# Reshaping a nanobody against a Chloroflexota DUF1641 protein

The nanobody covers a mostly helical face of its target, a DUF1641 domain-containing protein from Chloroflexota. Leucines and isoleucines form a hydrophobic patch there, with charged side chains around the rim and a short loop along one edge.

The target sequence, which may be one domain of the protein: MTNQEALKLIRQILKAPDDEALEKIVTLNLPAIDGTFFSVLNQSVQQLRREDKPEIAEALESLGDRMLRMKTLI

The starting nanobody (VHH): QLQLVESGGGLVQAGGSLRLSCTASGSGVAMGWFRQGPGKEREFVASILGFDDATYYVDSVKGRFTISRDNAKNTLYLQMNSLKSEDTAVYYCAAKTYGRGWKYGHWGKGTRVTVSS

Modelled complex:
Amino acid sequence: MTNQEALKLIRQILKAPDDEALEKIVTLNLPAIDGTFFSVLNQSVQQLRREDKPEIAEALESLGDRMLRMKTLI
Amino acid sequence: QLQLVESGGGLVQAGGSLRLSCTASGSGVAMGWFRQGPGKEREFVASILGFDDATYYVDSVKGRFTISRDNAKNTLYLQMNSLKSEDTAVYYCAAKTYGRGWKYGHWGKGTRVTVSS
């Protein structure tokens, strides 16, 4: 995927109203989730820490760990 | 624990404007406004993402309501213009954080908005 596609997916996931919606979005996009996605996510985490938004940065890190587990278990 | 306190509710005539405020003790991955009208279920109104301030609205308020955030004051706003009687509700500030599951798990007590004809 492209950097812009990765940002768009991150926003879609953050908008999700609950865990069911989040899992549906991740599962539908799982074949396209690649190293570019995780690189963009990690860059976003670093930017959020520079902006002094550590709670949001930690949430994105936890999301990344969850998505990596979903990717590797399948 | 994230604390949320709404203010700015009141009585306003149809066609009027009102701004709601929500003072928060911290940030969430998303912040939002919900409302519950008389005899209705609570419904989504608007949200703003903590990541990049992207905003989303229910169709019935698009073009009339604007959600915004002042990070320096830890305050969420809802600017309500062109108010209609159907906008009469208790308005709730809510936040989504990872620690309560992937849902809006933090809620204020609400502020009442009454739109008279």

Residues are numbered sequentially along each chain, not by an antibody scheme. All structures and changes in binding described here are computed predictions, not experimental observations.

In the starting complex, binder Leu49 and Phe51 lie against the helix carrying target Arg11 and Leu14, and binder Asp52 pairs with that arginine. Binder Lys96 and Trp102 hydrogen-bond to the backbone where this helix runs into the loop, while binder Tyr98 reaches target Ala59 and Ser62 on another helix. Each variant is built on and compared with the template, meaning the best design so far.

## Y56Q

Y56Q is predicted to be harmless but no real help, so the template stays as it is. Binder Tyr56 rests against target Lys15, whereas the smaller glutamine only grazes it. Binder Leu49 picks up a contact with that lysine, among a few other shifts, which may make up for the missing ring.

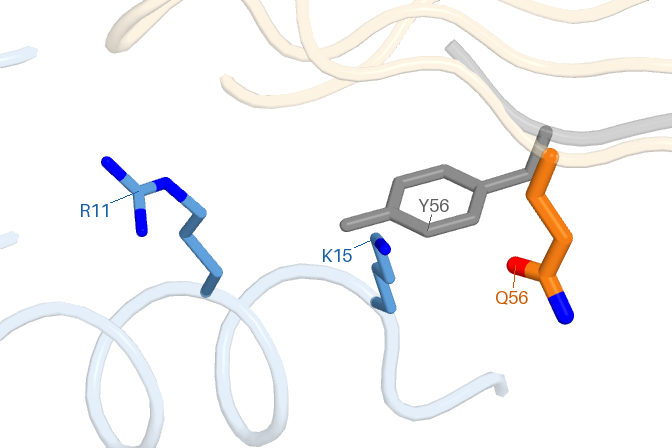
Y56Q beside target Arg11 and Lys15, with the old side chain in gray, the new one in orange and target residues in blue. Throughout, dashed lines are the polar contacts of just the one model drawn; the text goes by what most predictions agree on, which may be fewer bonds.

## Y104Q

Y104Q is predicted to destabilize the complex and is dropped. Binder Tyr104 only brushes target Pro17, yet with glutamine in its place the nanobody cannot be positioned reliably. So marginal a contact does not explain the loss, though the ring might help support the binder's own CDR3 loop.

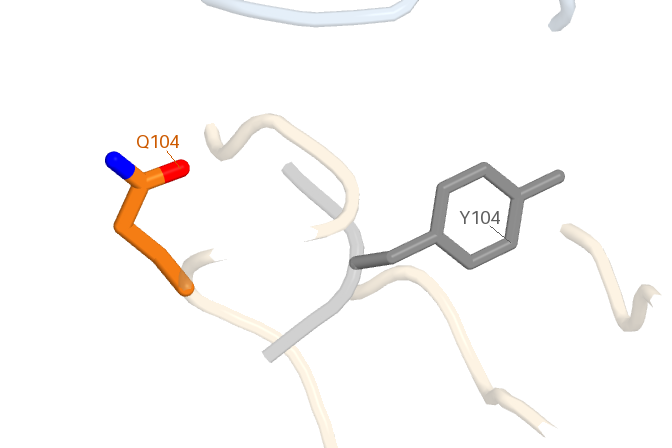
Y104Q, with the variant laid onto the template's pose and no target residue near enough to draw.

## F51S/D52R/Y98R

The calculation strongly disfavors F51S/D52R/Y98R. In the template, binder Phe51 spreads over a surface that includes target Leu7, Ile10, Leu14 and Leu60, Asp52 forms a salt bridge with target Arg11, and Tyr98 lies on target Ala59 and Ser62. The variant has no dependable binding geometry. Serine probably leaves the hydrophobic surface uncovered, and Arg52 would face a like charge, but the blame cannot be divided among the substitutions.

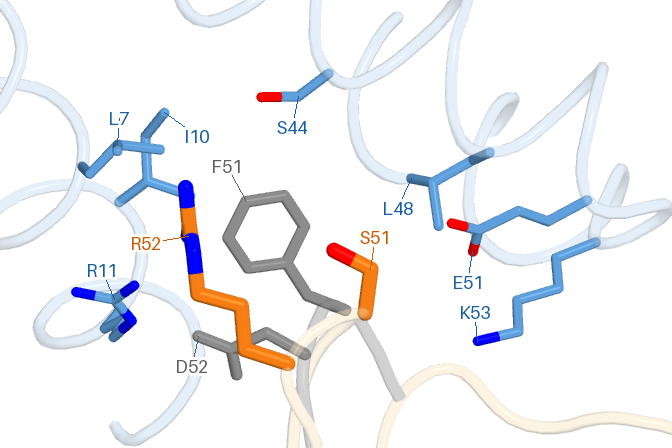
F51S and D52R laid onto the template's pose, near target Leu7, Ile10, Arg11, Leu48 and Lys53.

## F51I

F51I is expected to enhance affinity, and this variant becomes the template. Isoleucine keeps the phenylalanine's contacts with target Leu14 and Leu60 while giving up Leu7, Ile10, Arg11 and Ser44. Binder Asp52 also loses its packing against target Arg11, though not the salt bridge. A smaller footprint does not itself explain a gain; perhaps a compact, branched side chain fits among these leucines more comfortably than a broad, rigid ring.

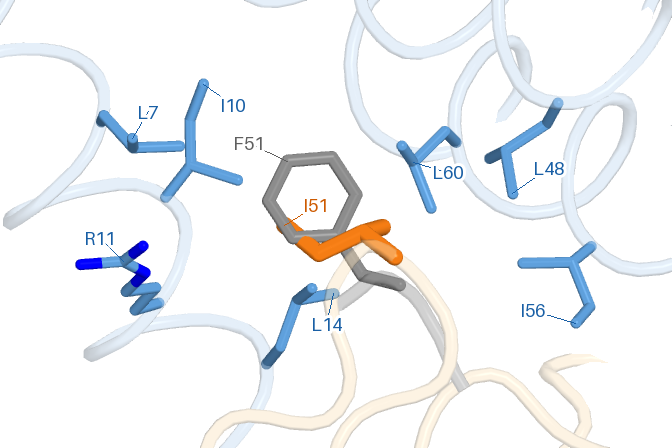
F51I among target Leu7, Ile10, Arg11, Leu14, Leu48, Ile56 and Leu60.

## I51L/K103Y

The I51L/K103Y variant is predicted to bind much more weakly and is discarded. The template has Ile51 against target Leu14 and Leu60 and Lys103 against target Asp18, while the variant settles into no trustworthy arrangement. Leucine preserves the hydrophobic character of position 51, whereas tyrosine removes a positive charge beside an acidic stretch of the target. K103Y is the larger chemical change, but either substitution could contribute.

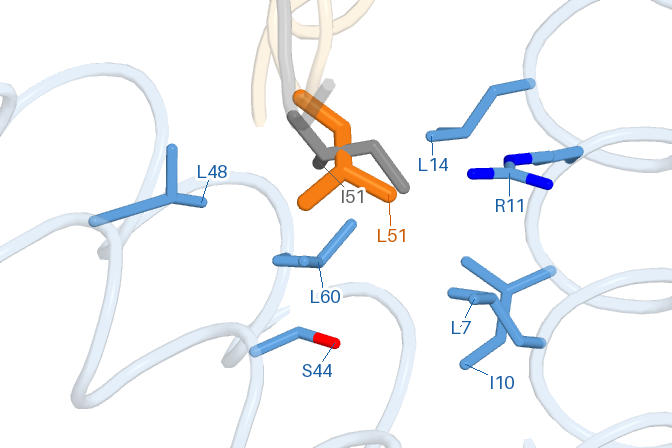
The I51L substitution, with target residues including Ile10, Leu14, Leu48 and Leu60.

## Y98K/K103Y

Y98K/K103Y is expected to reduce affinity, leaving the template unchanged. Binder Lys98 keeps the contact with target Ala59, lets go of Ser62 and forms a salt bridge with Glu58. Binder Tyr103 lies against target Asp19, where the lysine meets Asp18.

Elsewhere, binder Ser27 and Val29 gain contacts, while Trp102 loses hydrogen bonds to target Ile13 and Asp19. The new salt bridge evidently does not carry the variant, possibly because exposed ion pairs gain little in competition with water.

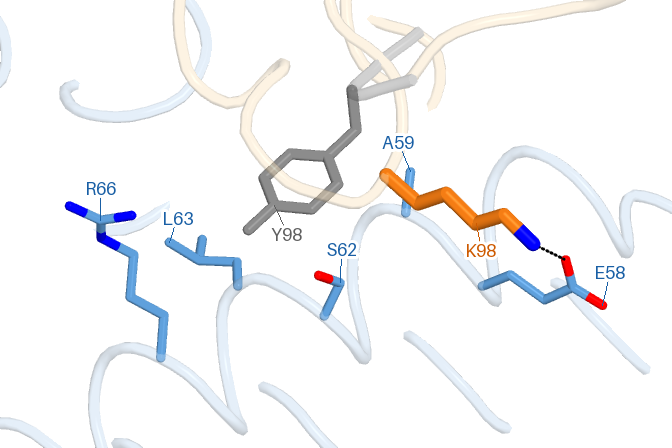
Y98K next to target Glu58, Ala59, Ser62, Leu63 and Arg66.

## I51L/Y56Q/Y98K

Together, I51L/Y56Q/Y98K are predicted to stabilize the complex, and all three enter the template. Binder Leu51 holds on to target Leu14 and trades Leu60 for Leu48. Like the tyrosines they replace, Gln56 contacts target Lys15 and Lys98 contacts target Ala59 and Ser62. In addition, binder Val29 reaches target Leu14, binder Leu49 reaches target Lys15, and the backbone of binder Gly50 hydrogen-bonds to target Lys53.

Binder Trp102 loses the same hydrogen bonds as in the preceding variant, so their loss alone is not decisive. No single substitution can take the credit. Still, I51L and Y98K each lose when paired with K103Y and succeed here without it, which casts suspicion on Tyr103.

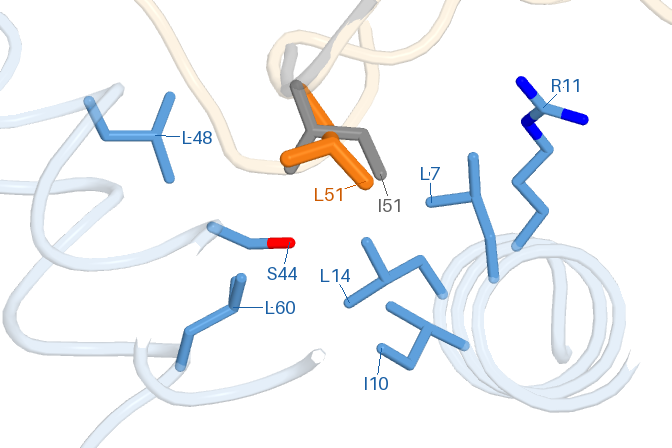
I51L surrounded by target residues including Leu14, Ser44, Leu48 and Leu60.

## A54E/K103L

A54E/K103L is disfavored by the calculation and is not kept. Binder Ala54 simply touches target Arg11, whereas glutamate forms salt bridges with Arg11 and Lys15. At binder position 103, leucine shifts the contact from target Asp18 to Asp19. Some packing is gained elsewhere, but binder Gly50 loses its hydrogen bond to target Lys53, and binder Gly101 its backbone pairing with target Asp19. These losses, or the removal of the lysine's charge, may outweigh the new ion pairs.

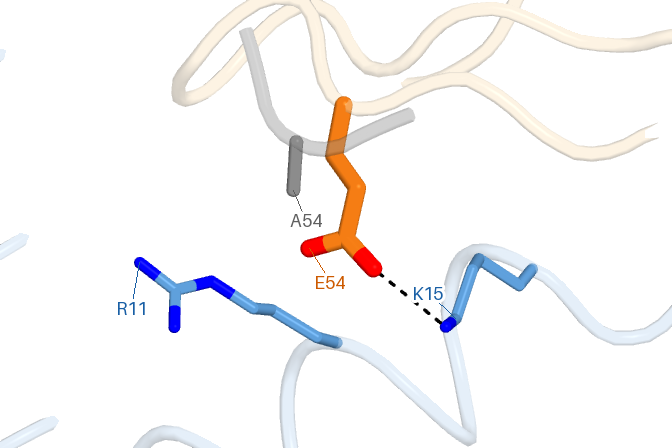
A54E with target Arg11 and Lys15.

## G28W/K96W

G28W/K96W is predicted to be very harmful. In the template, Gly28 lies at the edge of contact with target Ile56, and Lys96 hydrogen-bonds to the backbone of target Leu14 and Ala16. No convincing complex emerges for the variant. A lysine's ammonium group suits the free carbonyls at the end of a helix, and tryptophan is unlikely to reproduce that interaction, although added bulk at position 28 could also be responsible.

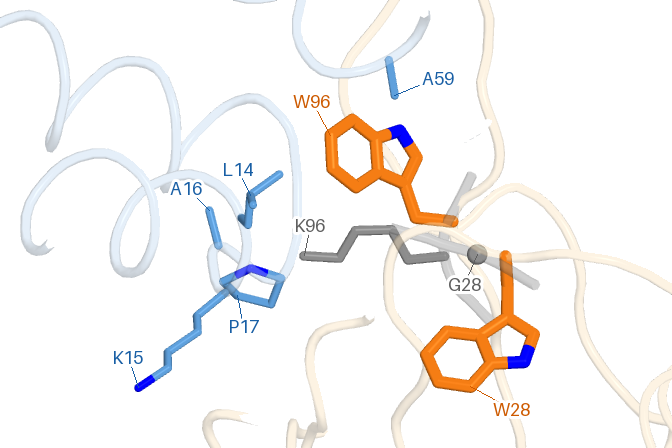
K96W and G28W with target Leu14, Lys15, Ala16, Pro17 and Ala59.

## G50L/G101D/K103Y

G50L/G101D/K103Y is expected to reduce affinity sharply. Both binder glycines engage the target through their backbones, Gly50 with Lys53 and Gly101 with Asp19, and adding side chains may obstruct such close approaches. The variant also introduces an acid and removes Lys103 near target Asp18 and Asp19, which should be electrostatically unfavorable. Its placement on the target is too uncertain to check either idea.

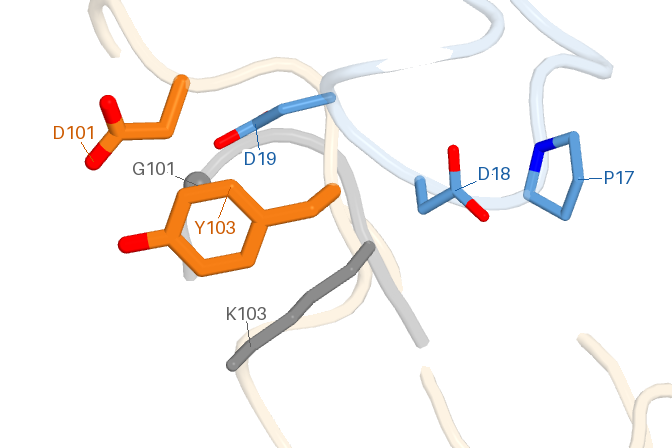
K103Y and G101D beside target Pro17, Asp18 and Asp19.

## V29T/L49T

With V29T/L49T, the nanobody is predicted to bind far more weakly. Binder Val29 and Leu49 both cover target Leu14, and Leu49 also lies along target Arg11 and Lys15. The variant yields no reliable contacts to compare. The likely cost is bringing hydroxyl groups to a hydrophobic surface while shortening the side chain at 49, though neither substitution is tested alone.

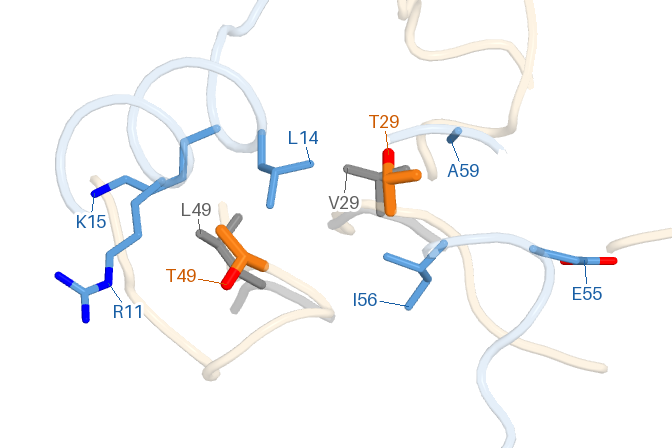
L49T and V29T with target Arg11, Leu14, Lys15, Glu55, Ile56 and Ala59.

## G28Y/W102F

G28Y/W102F is predicted to destabilize the complex greatly, and the template stands. Binder Phe102 retains the tryptophan's contacts with target Leu14, Leu22 and Ala59 but no longer reaches Leu63. Binder Tyr28 merely skims target Glu55, much as the glycine skims Ile56. Binder Lys98 gains a contact with target Glu58, while binder Val29 comes off target Leu14. An underfilled site at 102, a disturbed loop around 28, or both could account for the loss.

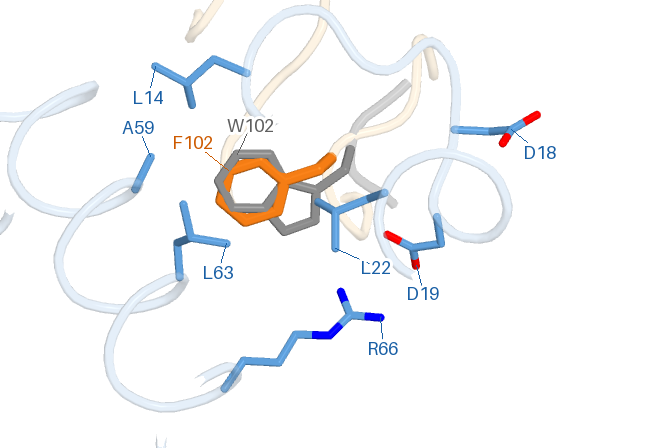
W102F among target Leu14, Asp18, Asp19, Leu22, Ala59 and Leu63.

## R100P/G105N

R100P/G105N is favored by the calculation, and both substitutions join the template. Neither position makes a persistent contact with the target, before or after. The differences appear at binder Trp102, which regains its hydrogen bond to the backbone of target Ile13 and settles against Ala16 and Asp18 while leaving Leu63. Binder Lys103 slips away from target Asp18. The benefit therefore looks indirect, perhaps because adding a proline and removing a glycine restrict CDR3 to a shape that seats the tryptophan well.

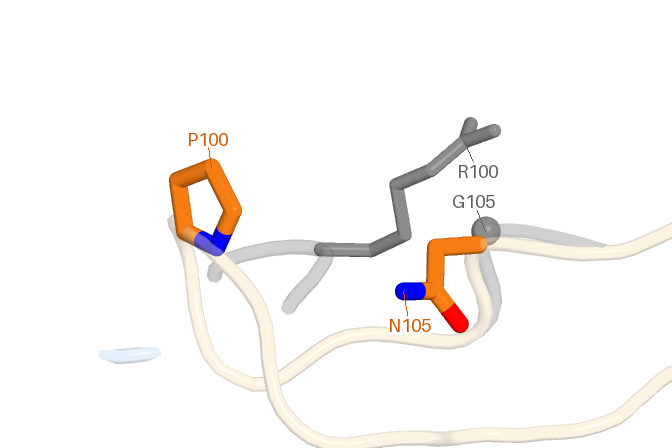
R100P and G105N, with the old binder laid onto the new pose and no target residue near enough to draw.

## W102K

On its own, W102K is predicted to be severely harmful. The template's Trp102 hydrogen-bonds to the backbone of target Ile13 and Asp18 and nestles among Leu14, Ala16, Asp18, Asp19 and Leu22. With lysine there, no well-defined binding mode remains. Although a positive charge might seem to suit the nearby aspartates, the site apparently needs the broad hydrophobic face of an indole, and perhaps its precisely placed NH.

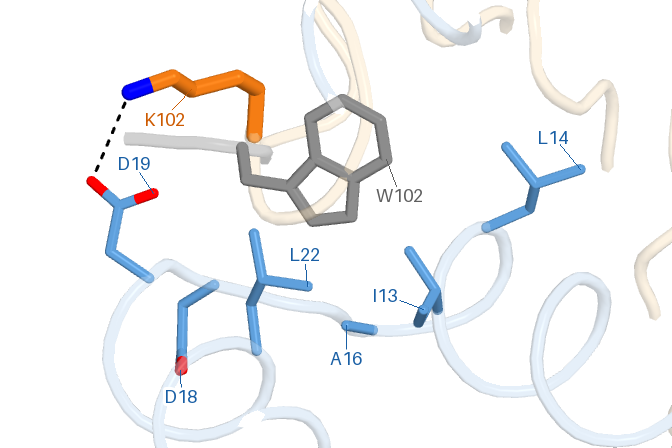
W102K with target Ile13, Leu14, Ala16, Asp18, Asp19 and Leu22.

## G28L/W102F/K103W

The calculation heavily disfavors G28L/W102F/K103W. In the template, Gly28 and Lys103 make only glancing contact with target Ile56 and Pro17, respectively, while Trp102 is extensively engaged. The variant cannot be placed with confidence. Phenylalanine has no donor for the carbonyl of target Ile13, making W102F a plausible culprit, but both variants containing it also replace binder Gly28.

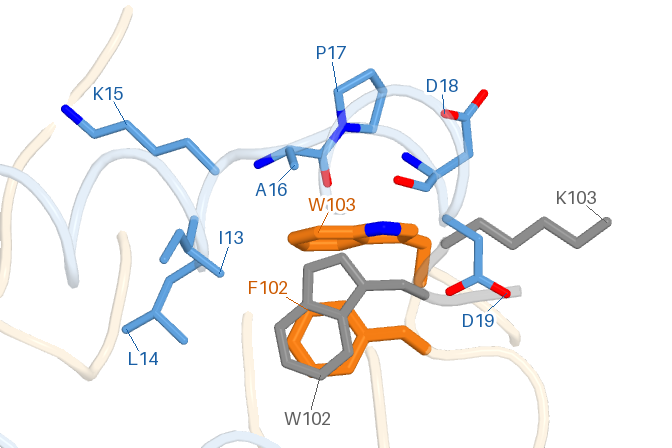
W102F and K103W laid onto the template's pose, beside target Ile13 through Asp19.

## D52V

D52V is expected to reduce affinity substantially and is rejected. Binder Asp52 forms a salt bridge with target Arg11, which valine cannot do, and the variant's orientation on the target is poorly determined. Since this substitution stands alone, it suggests that the ion pair matters, in keeping with the earlier loss involving D52R.

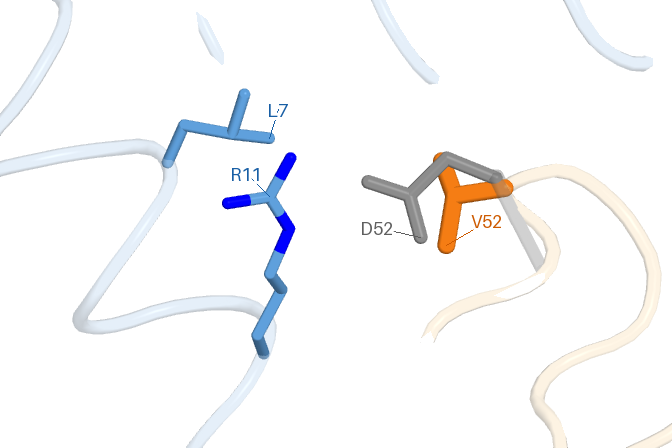
D52V laid onto the template's pose, near target Leu7 and Arg11.

## L51M

The L51M variant is predicted to bind more weakly, so leucine stays. Binder Leu51 contacts target Leu14, Ser44 and Leu48; methionine keeps Leu14 but exchanges the others for Ile10. Hydrophobicity alone seems insufficient here, and a flexible, unbranched chain may fill the space less snugly.

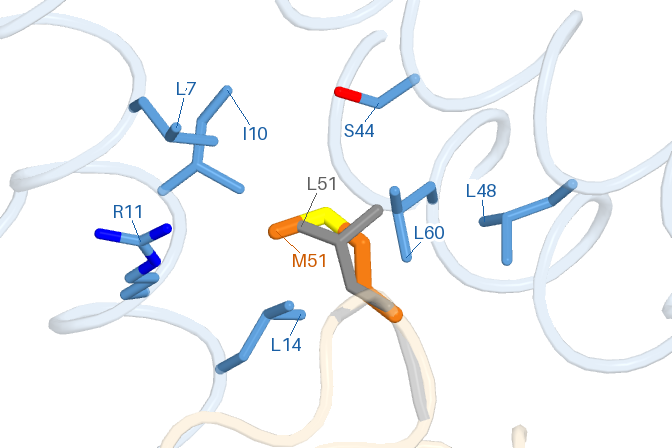
L51M among target residues including Ile10, Leu14, Ser44, Leu48 and Leu60.

## The resulting design: F51L/Y56Q/Y98K/R100P/G105N

The best design overall is the template established by R100P/G105N, which is predicted to bind much more tightly than the starting nanobody. Its interface is modelled with confidence, although it leaves binder Arg69 near the like charge of target Lys53.

Its sequence: QLQLVESGGGLVQAGGSLRLSCTASGSGVAMGWFRQGPGKEREFVASILGLDDATQYVDSVKGRFTISRDNAKNTLYLQMNSLKSEDTAVYYCAAKTKGPGWKYNHWGKGTRVTVSS

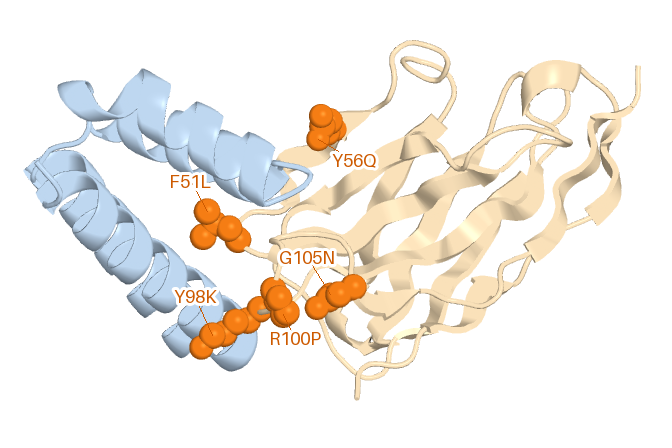
The whole final complex, with the target in pale blue, the binder in pale orange and side chains that differ from the start as orange spheres.

## What this target wants from a binder

The predictions favor a hydrophobic cover over target Leu14, supplied by binder Val29, Leu49, Leu51 and Trp102. Position 51 does best with a branched aliphatic side chain: isoleucine improves on phenylalanine, and leucine outperforms methionine. Single substitutions make the strongest case for tryptophan at 102, which combines packing with backbone hydrogen bonds, and for aspartate at 52, opposite target Arg11. They also support keeping binder Tyr104 despite its marginal contact.

The favored design also has Lys96 bonded to the target's backbone, Gln56 against target Lys15 and Lys98 hydrogen-bonded to target Ser62, with Pro100 and Asn105 perhaps shaping CDR3. Evidence for these comes largely from combined substitutions, as does the case for leaving binder Gly28, Gly50, Gly101 and Lys103 alone. The calculations argue against polar side chains in the cover over target Leu14, against bulk in place of those glycines, and against counting on new salt bridges at the rim to pay for disruption elsewhere.